# Designing a minibinder against an orphan protein from Pleioneaceae

Target sequence: MIRTSKYFLGFLIVLVAGAVWQVQAHQQKESITTILFNERTGNVEVAHRFYIHDAEHAIKQILGKQADLIKQSQTQSAFAQYVQKRFSLQFNSDSPLILELLGQEVKGKFFWVYQEVKYAQIPQRVSVKFDALMDIWPAQRNIINVEGIDTEKSRSVALLSNQTQKTINL

Starting binder, 80 residues: SDDDELRRAQDDLRRRLDEIRDFLRRMGDFDDDEYDERRRNLRDLIERAERALDRGDLDETRRFLKEARKARMILMRFRF

A model of the two together, with the target as the first chain:
Amino acid sequence: MIRTSKYFLGFLIVLVAGAVWQVQAHQQKESITTILFNERTGNVEVAHRFYIHDAEHAIKQILGKQADLIKQSQTQSAFAQYVQKRFSLQFNSDSPLILELLGQEVKGKFFWVYQEVKYAQIPQRVSVKFDALMDIWPAQRNIINVEGIDTEKSRSVALLSNQTQKTINL
Amino acid sequence: SDDDELRRAQDDLRRRLDEIRDFLRRMGDFDDDEYDERRRNLRDLIERAERALDRGDLDETRRFLKEARKARMILMRFRF
Repeated sequence: MIRTSKYFLGFLIVLVAGAVWQVQAHQQKESITTILFNERTGNVEVAHRFYIHDAEHAIKQILGKQADLIKQSQTQSAFAQYVQKRFSLQFNSDSPLILELLGQEVKGKFFWVYQEVKYAQIPQRVSVKFDALMDIWPAQRNIINVEGIDTEKSRSVALLSNQTQKTINL
Repeated sequence: SDDDELRRAQDDLRRRLDEIRDFLRRMGDFDDDEYDERRRNLRDLIERAERALDRGDLDETRRFLKEARKARMILMRFRF
């Protein structure tokens, strides 16, 4: 019993340390993009969410260390335009959509970028390319969620530096 | 002519603003302070765009209309 107790305590300490490491690694270098087919508005609505710390670090590498994502609307707009250029959405085998950039918002610990375009009907498949922040660090994960296509289903993929584009059957 | 193009642009912007205002009306109430704040913000953006349009400032109208479209998108995420 005493010998098993010391091994259990040591095992527990390792598990706790591993859990903390996993939480910290999981929070870094990740974005979430939601592509919503919104029948109420007739638009495909795209919302990108970044950790504001990651977005600030990236925009300072792009524009210089004087850039201030929190205080400068010009810097916020520059980051949103950078995101716009890196995101591509294609229906079926058609040409990529021309998404309108609606703007951005700083909310809590996140930086949001919003885009939209009208759509006629839900396509059979979408192709998504999104390599934002992968030019800054290769460990970036860009999660893509497609919603509004079926109340019983959602589609989710992860884009990585070795596969920055994926096709999703709807 | 230039006057006809201006009138068409003004009519189109008015129609788009009316559509967003009608949408806001249909969303109704929801017991959430941030939702209420976002609804008030959308209403304010619509009113600012309408006043800019009444003055004939189409660039300012388009800027407020874009902000209104963003605000609508954000507001709708509360109900999904």

The site on this orphan protein lay mostly on strands, where Leu102 and Tyr114 offered nonpolar surface among glutamates 45, 100, 105 and 116. A loop contributed Arg40 and Thr41. The binder made most of its contacts through helix 3, with helix 1 meeting the loop and helix 2 reaching Glu105 and Lys107. All structures and binding outcomes here were computed, and none was measured in an experiment.

## The periphery and helix 3

In round 1, our calculations indicated that Asp36Asn favored complex formation. Neither side chain at this helix 2 position touched the target consistently, so contacts did not explain the gain from removing a negative charge. The variant became the running best.

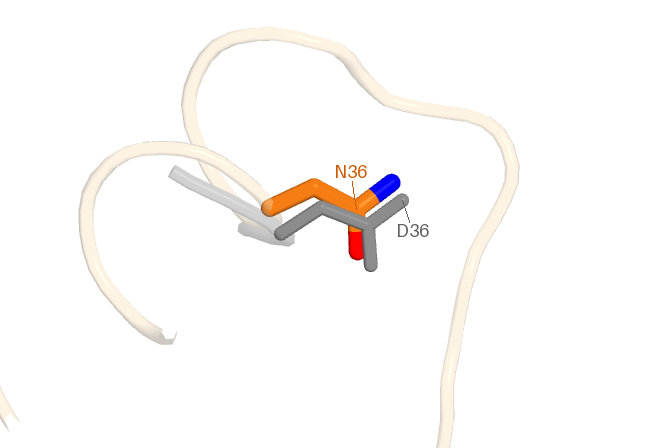
Asp36Asn, with no target residue near enough to draw; close-ups show old side chains in gray, new ones in orange and target residues in blue. Throughout, dashed lines are the polar contacts of just the one model drawn; the text goes by what most predictions agree on, which may be fewer bonds.

In round 2, Arg72Met/Ile74Leu/Arg77Ser was likely very detrimental to binding. On helix 3, Ile74 had rested on the target's Tyr114, while Arg72 had grazed Thr41 and Asn43, and Arg77 had brushed Thr34, Ala47 and Trp112. The variant could not be placed reliably. Losing positive charge beside an acidic surface may have contributed.

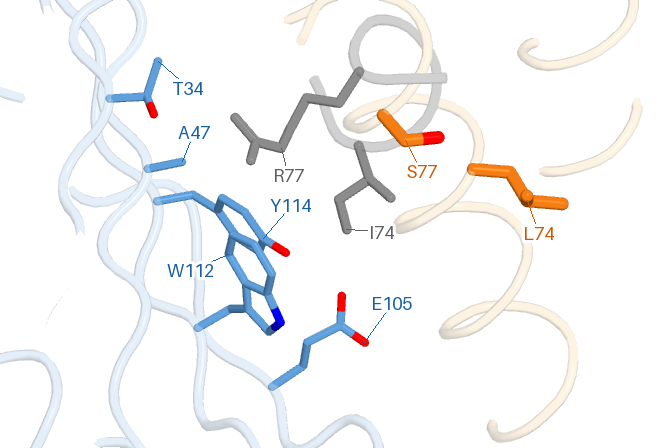
Arg77Ser and Ile74Leu beside target Thr34, Ala47, Glu105, Trp112 and Tyr114.

In round 3, Lys66Phe sharply lowered predicted affinity. Like the lysine, the ring lay against the target's Leu102, but helix 3 contacts shifted. Binder Met73 reached Leu102 and Arg77 engaged Glu105 and Tyr114, while Lys70 left Gly103 and Tyr114, and Met76 left Thr41. The bulky ring may have unseated the helix.

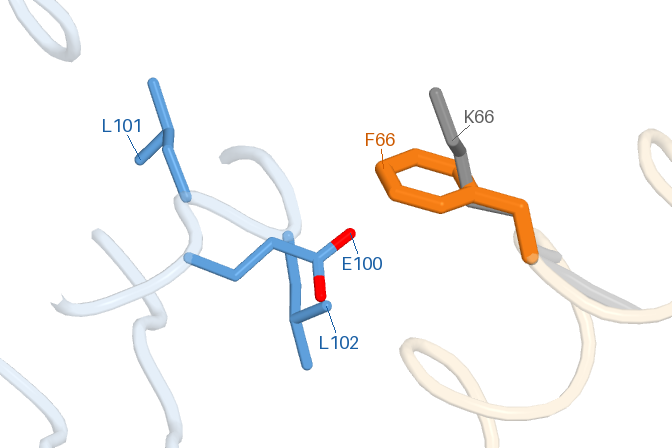
Lys66Phe near target Glu100, Leu101 and Leu102, with the old binder laid onto the new pose.

In round 4, the binder carrying Arg16Gln roughly matched the running best in modelled binding. This helix 1 position had no lasting target contact with either residue, and its charge seemed to matter little. The edit was not kept.

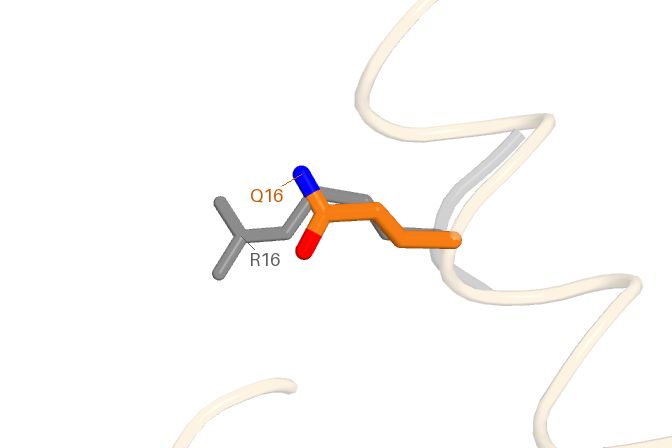
Arg16Gln, with no target residue close enough to draw.

## The glutamates around Leu102

In round 5, computed affinity declined steeply for Arg38Trp/Lys66Ser/Arg69His. Binder Arg38, on helix 2, had formed a salt bridge with Glu105. Arg69, on helix 3, had bridged Glu100 and Glu116 and joined Lys66 against Leu102. No dependable pose emerged. Histidine, shorter and mostly uncharged, was probably a poor substitute there, though its effect was not isolated.

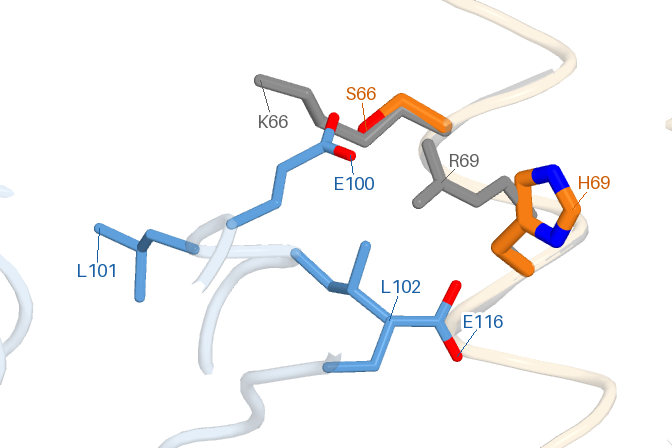
Arg69His and Lys66Ser, laid onto the earlier pose, near target Glu100, Leu101, Leu102 and Glu116.

In round 6, Lys66Met/Arg69Asn/Met73Asn behaved as a severely compromised binder in the predictions, with no trustworthy placement. Besides altering both basic residues over Leu102, it replaced Met73, which had nestled against the target's Glu45, Tyr114 and Glu116. Short, neutral asparagines plausibly supplied neither arginine's charge nor methionine's nonpolar reach.

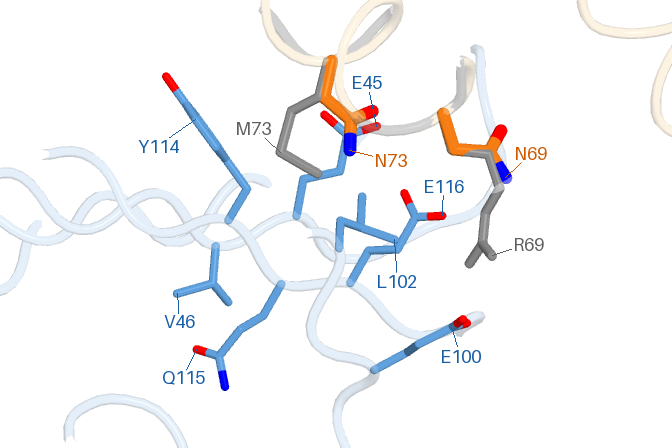
Met73Asn and Arg69Asn, laid onto the earlier pose, near target Glu45, Val46, Glu100, Leu102, Tyr114, Gln115 and Glu116.

## The Arg40 loop and neighboring strands

In round 7, our calculations indicated that Phe23Leu/Glu34Arg/Arg72Asp disfavored complex formation. On helix 1, Leu23 kept the phenylalanine's contact with target Arg40 and added Thr41. Binder Met27 also reached Arg40, while Met76 lost Thr41. Asp72 paired with Arg40 but sat near the like-charged Glu45, and reversing the charge at binder position 34 removed its salt bridge to Lys107. These electrostatic costs may have outweighed the gains.

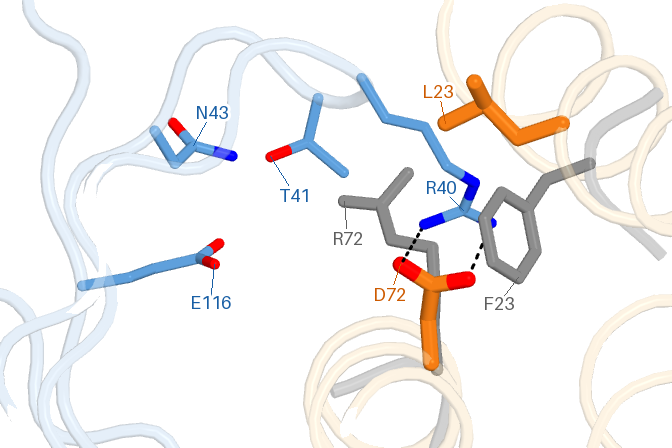
Arg72Asp and Phe23Leu with target Arg40, Thr41, Asn43 and Glu116.

In round 8, Lys66Arg/Arg72Gln/Met73Phe was likely highly detrimental to binding. Phe73 spread across the target's Glu45, Val46, Ala47, Leu102 and Tyr114, but no longer met Glu116. Binder Arg66 and Gln72 had no stable partners, and Lys70 lost Leu102. Wider coverage by one side chain may have cost its neighbors their fit.

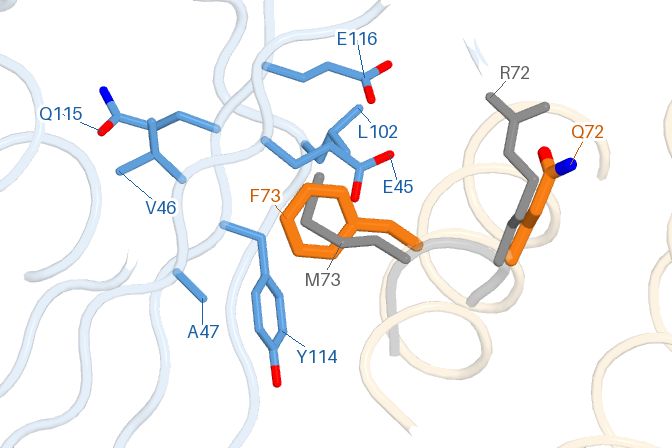
Met73Phe and Arg72Gln with target Glu45, Val46, Ala47, Leu102, Tyr114, Gln115 and Glu116.

In round 9, predicted affinity fell far below the running best for Lys66Ile/Ile74Val/Met76Gln. Ile66 still touched the target's Leu102, and the smaller Val74 still touched Tyr114. Gln76 traded methionine's packing on Arg40 and Thr41 for a hydrogen bond to Asn38, while binder Arg72 gained a salt bridge to Glu116. The polar gains perhaps could not repay lost nonpolar burial.

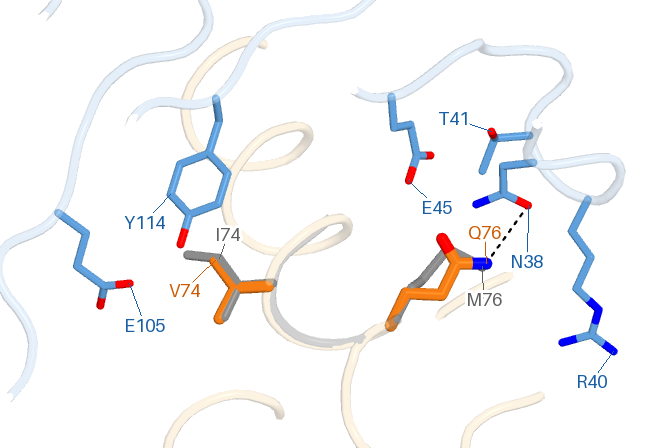
Met76Gln and Ile74Val with target Asn38, Arg40, Thr41, Glu45, Glu105 and Tyr114.

In round 10, the binder carrying Phe23His/Arg38Tyr/Arg69Glu greatly underperformed the running best in modelled binding. Its pose was uncertain. The edits removed the phenylalanine against target Arg40 and the arginines paired with Glu105, Glu100 and Glu116. Repulsion of Glu69 by those last glutamates was a plausible, untested cause.

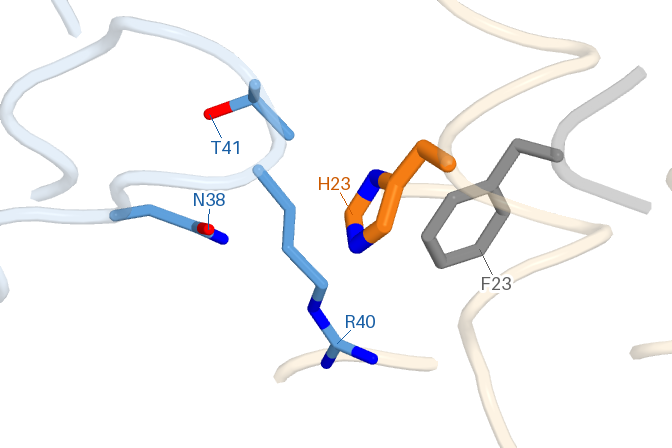
Phe23His near target Asn38, Arg40 and Thr41.

## Leu102 and the flanks of the site

In round 11, computed affinity declined sharply for Lys66Asp, and no convincing complex was found. Aspartate lacks the long hydrocarbon stem that lysine had laid on target Leu102, and it would bring negative charge toward Glu100. Either could explain the loss.

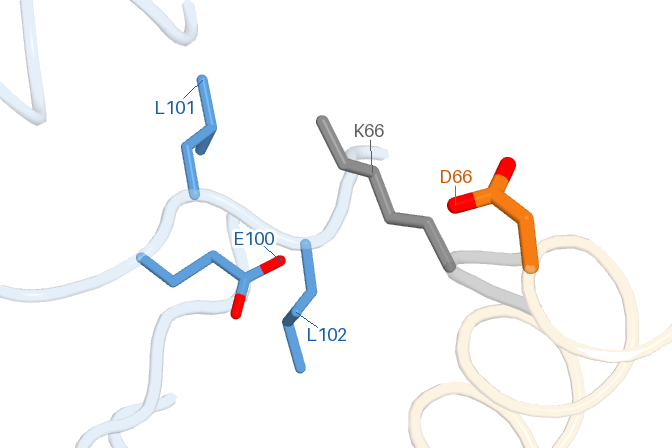
Lys66Asp near target Glu100, Leu101 and Leu102.

In round 12, Phe23Ile/Arg26Asp/Phe80Arg behaved as an improved binder in the predictions. Ile23 preserved packing on target Arg40. Position 26 on helix 1 and position 80 at the binder's tail had lacked steady contacts; now Asp26 paired with Arg40, and Arg80 lay on Leu36 and paired with Glu147. Binder Arg72 also bridged to Glu116. Complementary charges at the rim probably helped, though no edit could be credited alone. This became the running best.

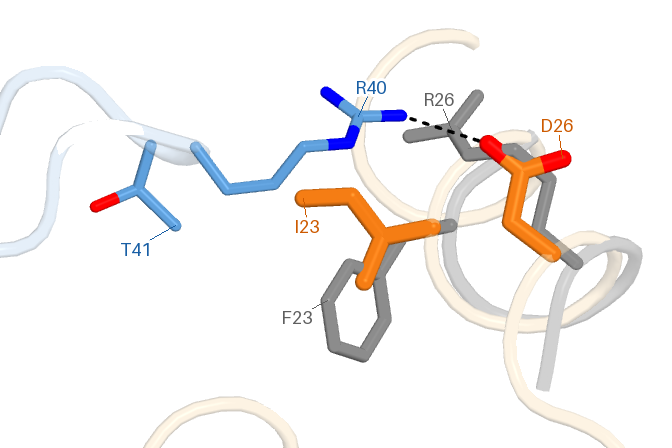
Phe23Ile and Arg26Asp with target Arg40 and Thr41.

In round 13, our calculations indicated that Lys70Phe/Arg72Lys/Met76Tyr strongly disfavored complex formation. Phe70 kept lysine's packing on target Leu102, Gly103 and Tyr114 and touched Gln104, but could not hydrogen-bond to its backbone. Lys72 exchanged Thr41 and Glu116 for a salt bridge to Glu45, and Tyr76 left the loop to hydrogen-bond with Asn38. Binder Arg77 gained Glu105 and Tyr114, but Met73 lost Glu116 and Ile74 lost Tyr114, suggesting that helix 3 fitted less snugly.

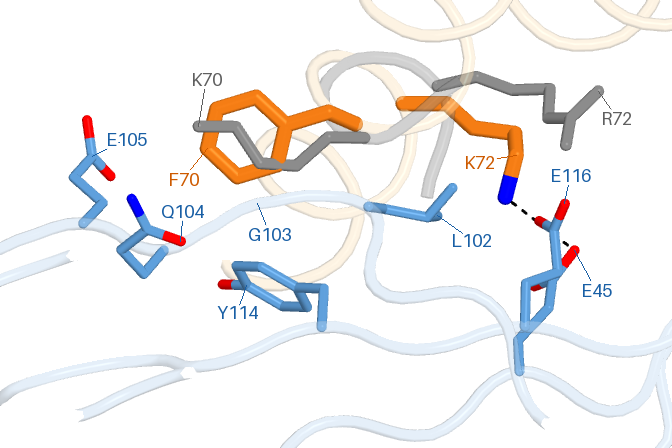
Lys70Phe and Arg72Lys with target Glu45, Leu102, Gly103, Gln104, Glu105, Tyr114 and Glu116.

In round 14, Arg38Met was likely about neutral for binding. Methionine gave up the salt bridge to target Glu105 and only grazed Lys107, while binder Arg77 settled on Ala47. Relief of repulsion between arginine and Lys107 may have offset the lost bridge. The edit was not kept.

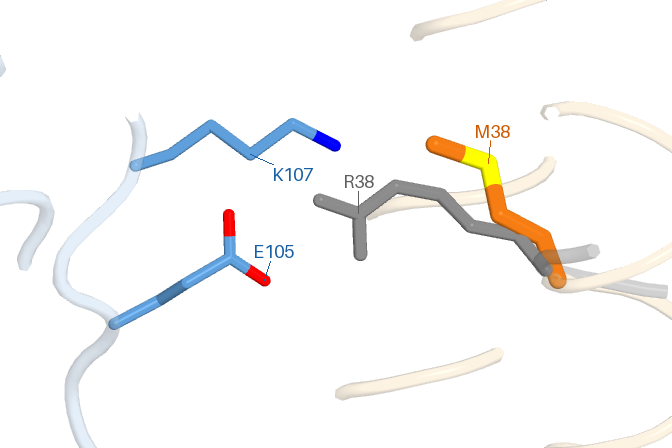
Arg38Met with target Glu105 and Lys107.

In round 15, predicted affinity stayed about level for Lys66Val. Valine maintained the contact with target Leu102, suggesting that this position needed modestly sized nonpolar packing more than positive charge. The running best retained lysine.

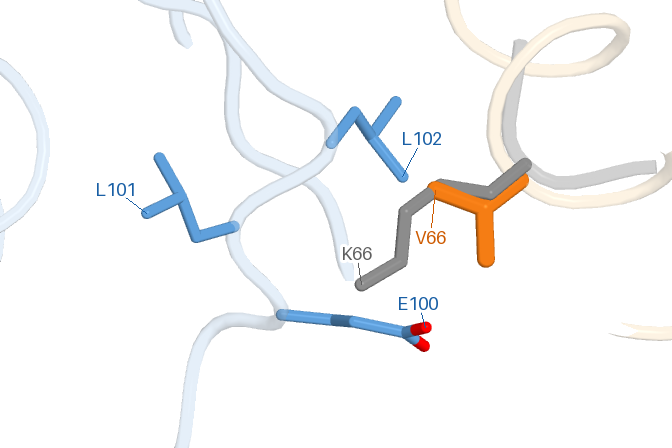
Lys66Val near target Glu100, Leu101 and Leu102.

## What the target wants

The overall best came from round 12 and carried Phe23Ile/Arg26Asp/Asp36Asn/Phe80Arg. It was predicted to bind far better than the start, with a confidently modelled interface.

Final sequence: SDDDELRRAQDDLRRRLDEIRDILRDMGDFDDDEYNERRRNLRDLIERAERALDRGDLDETRRFLKEARKARMILMRFRR

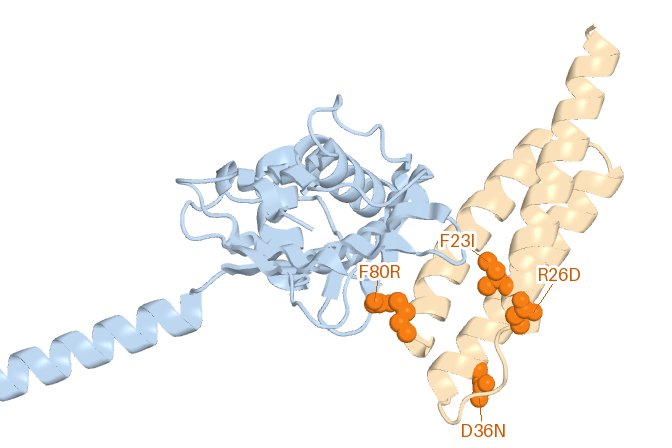
The final complex, with the target pale blue, the binder pale orange and side chains differing from the start as orange spheres.

The predictions favored preserving the binder's helix 3: Arg69 pairing with target Glu100 and Glu116, Lys70 hydrogen-bonding to the Gln104 backbone, Arg72 near Glu116, nonpolar Met73 and Ile74 on Tyr114, and Met76 against the loop. These positions were only changed in combination, so their individual importance remained an inference. Binder position 66 accepted lysine or valine against Leu102, but not phenylalanine or aspartate, and position 38 tolerated methionine.

Around that core, the predictions favored a design with nonpolar Ile23 and acidic Asp26 at target Arg40, Glu34 facing Lys107, basic Arg80 toward Glu147, and neutral Asn36 outside the interface. They argued against adding aromatic bulk or acidic side chains to the contact face of helix 3, or trading its packing for isolated hydrogen bonds.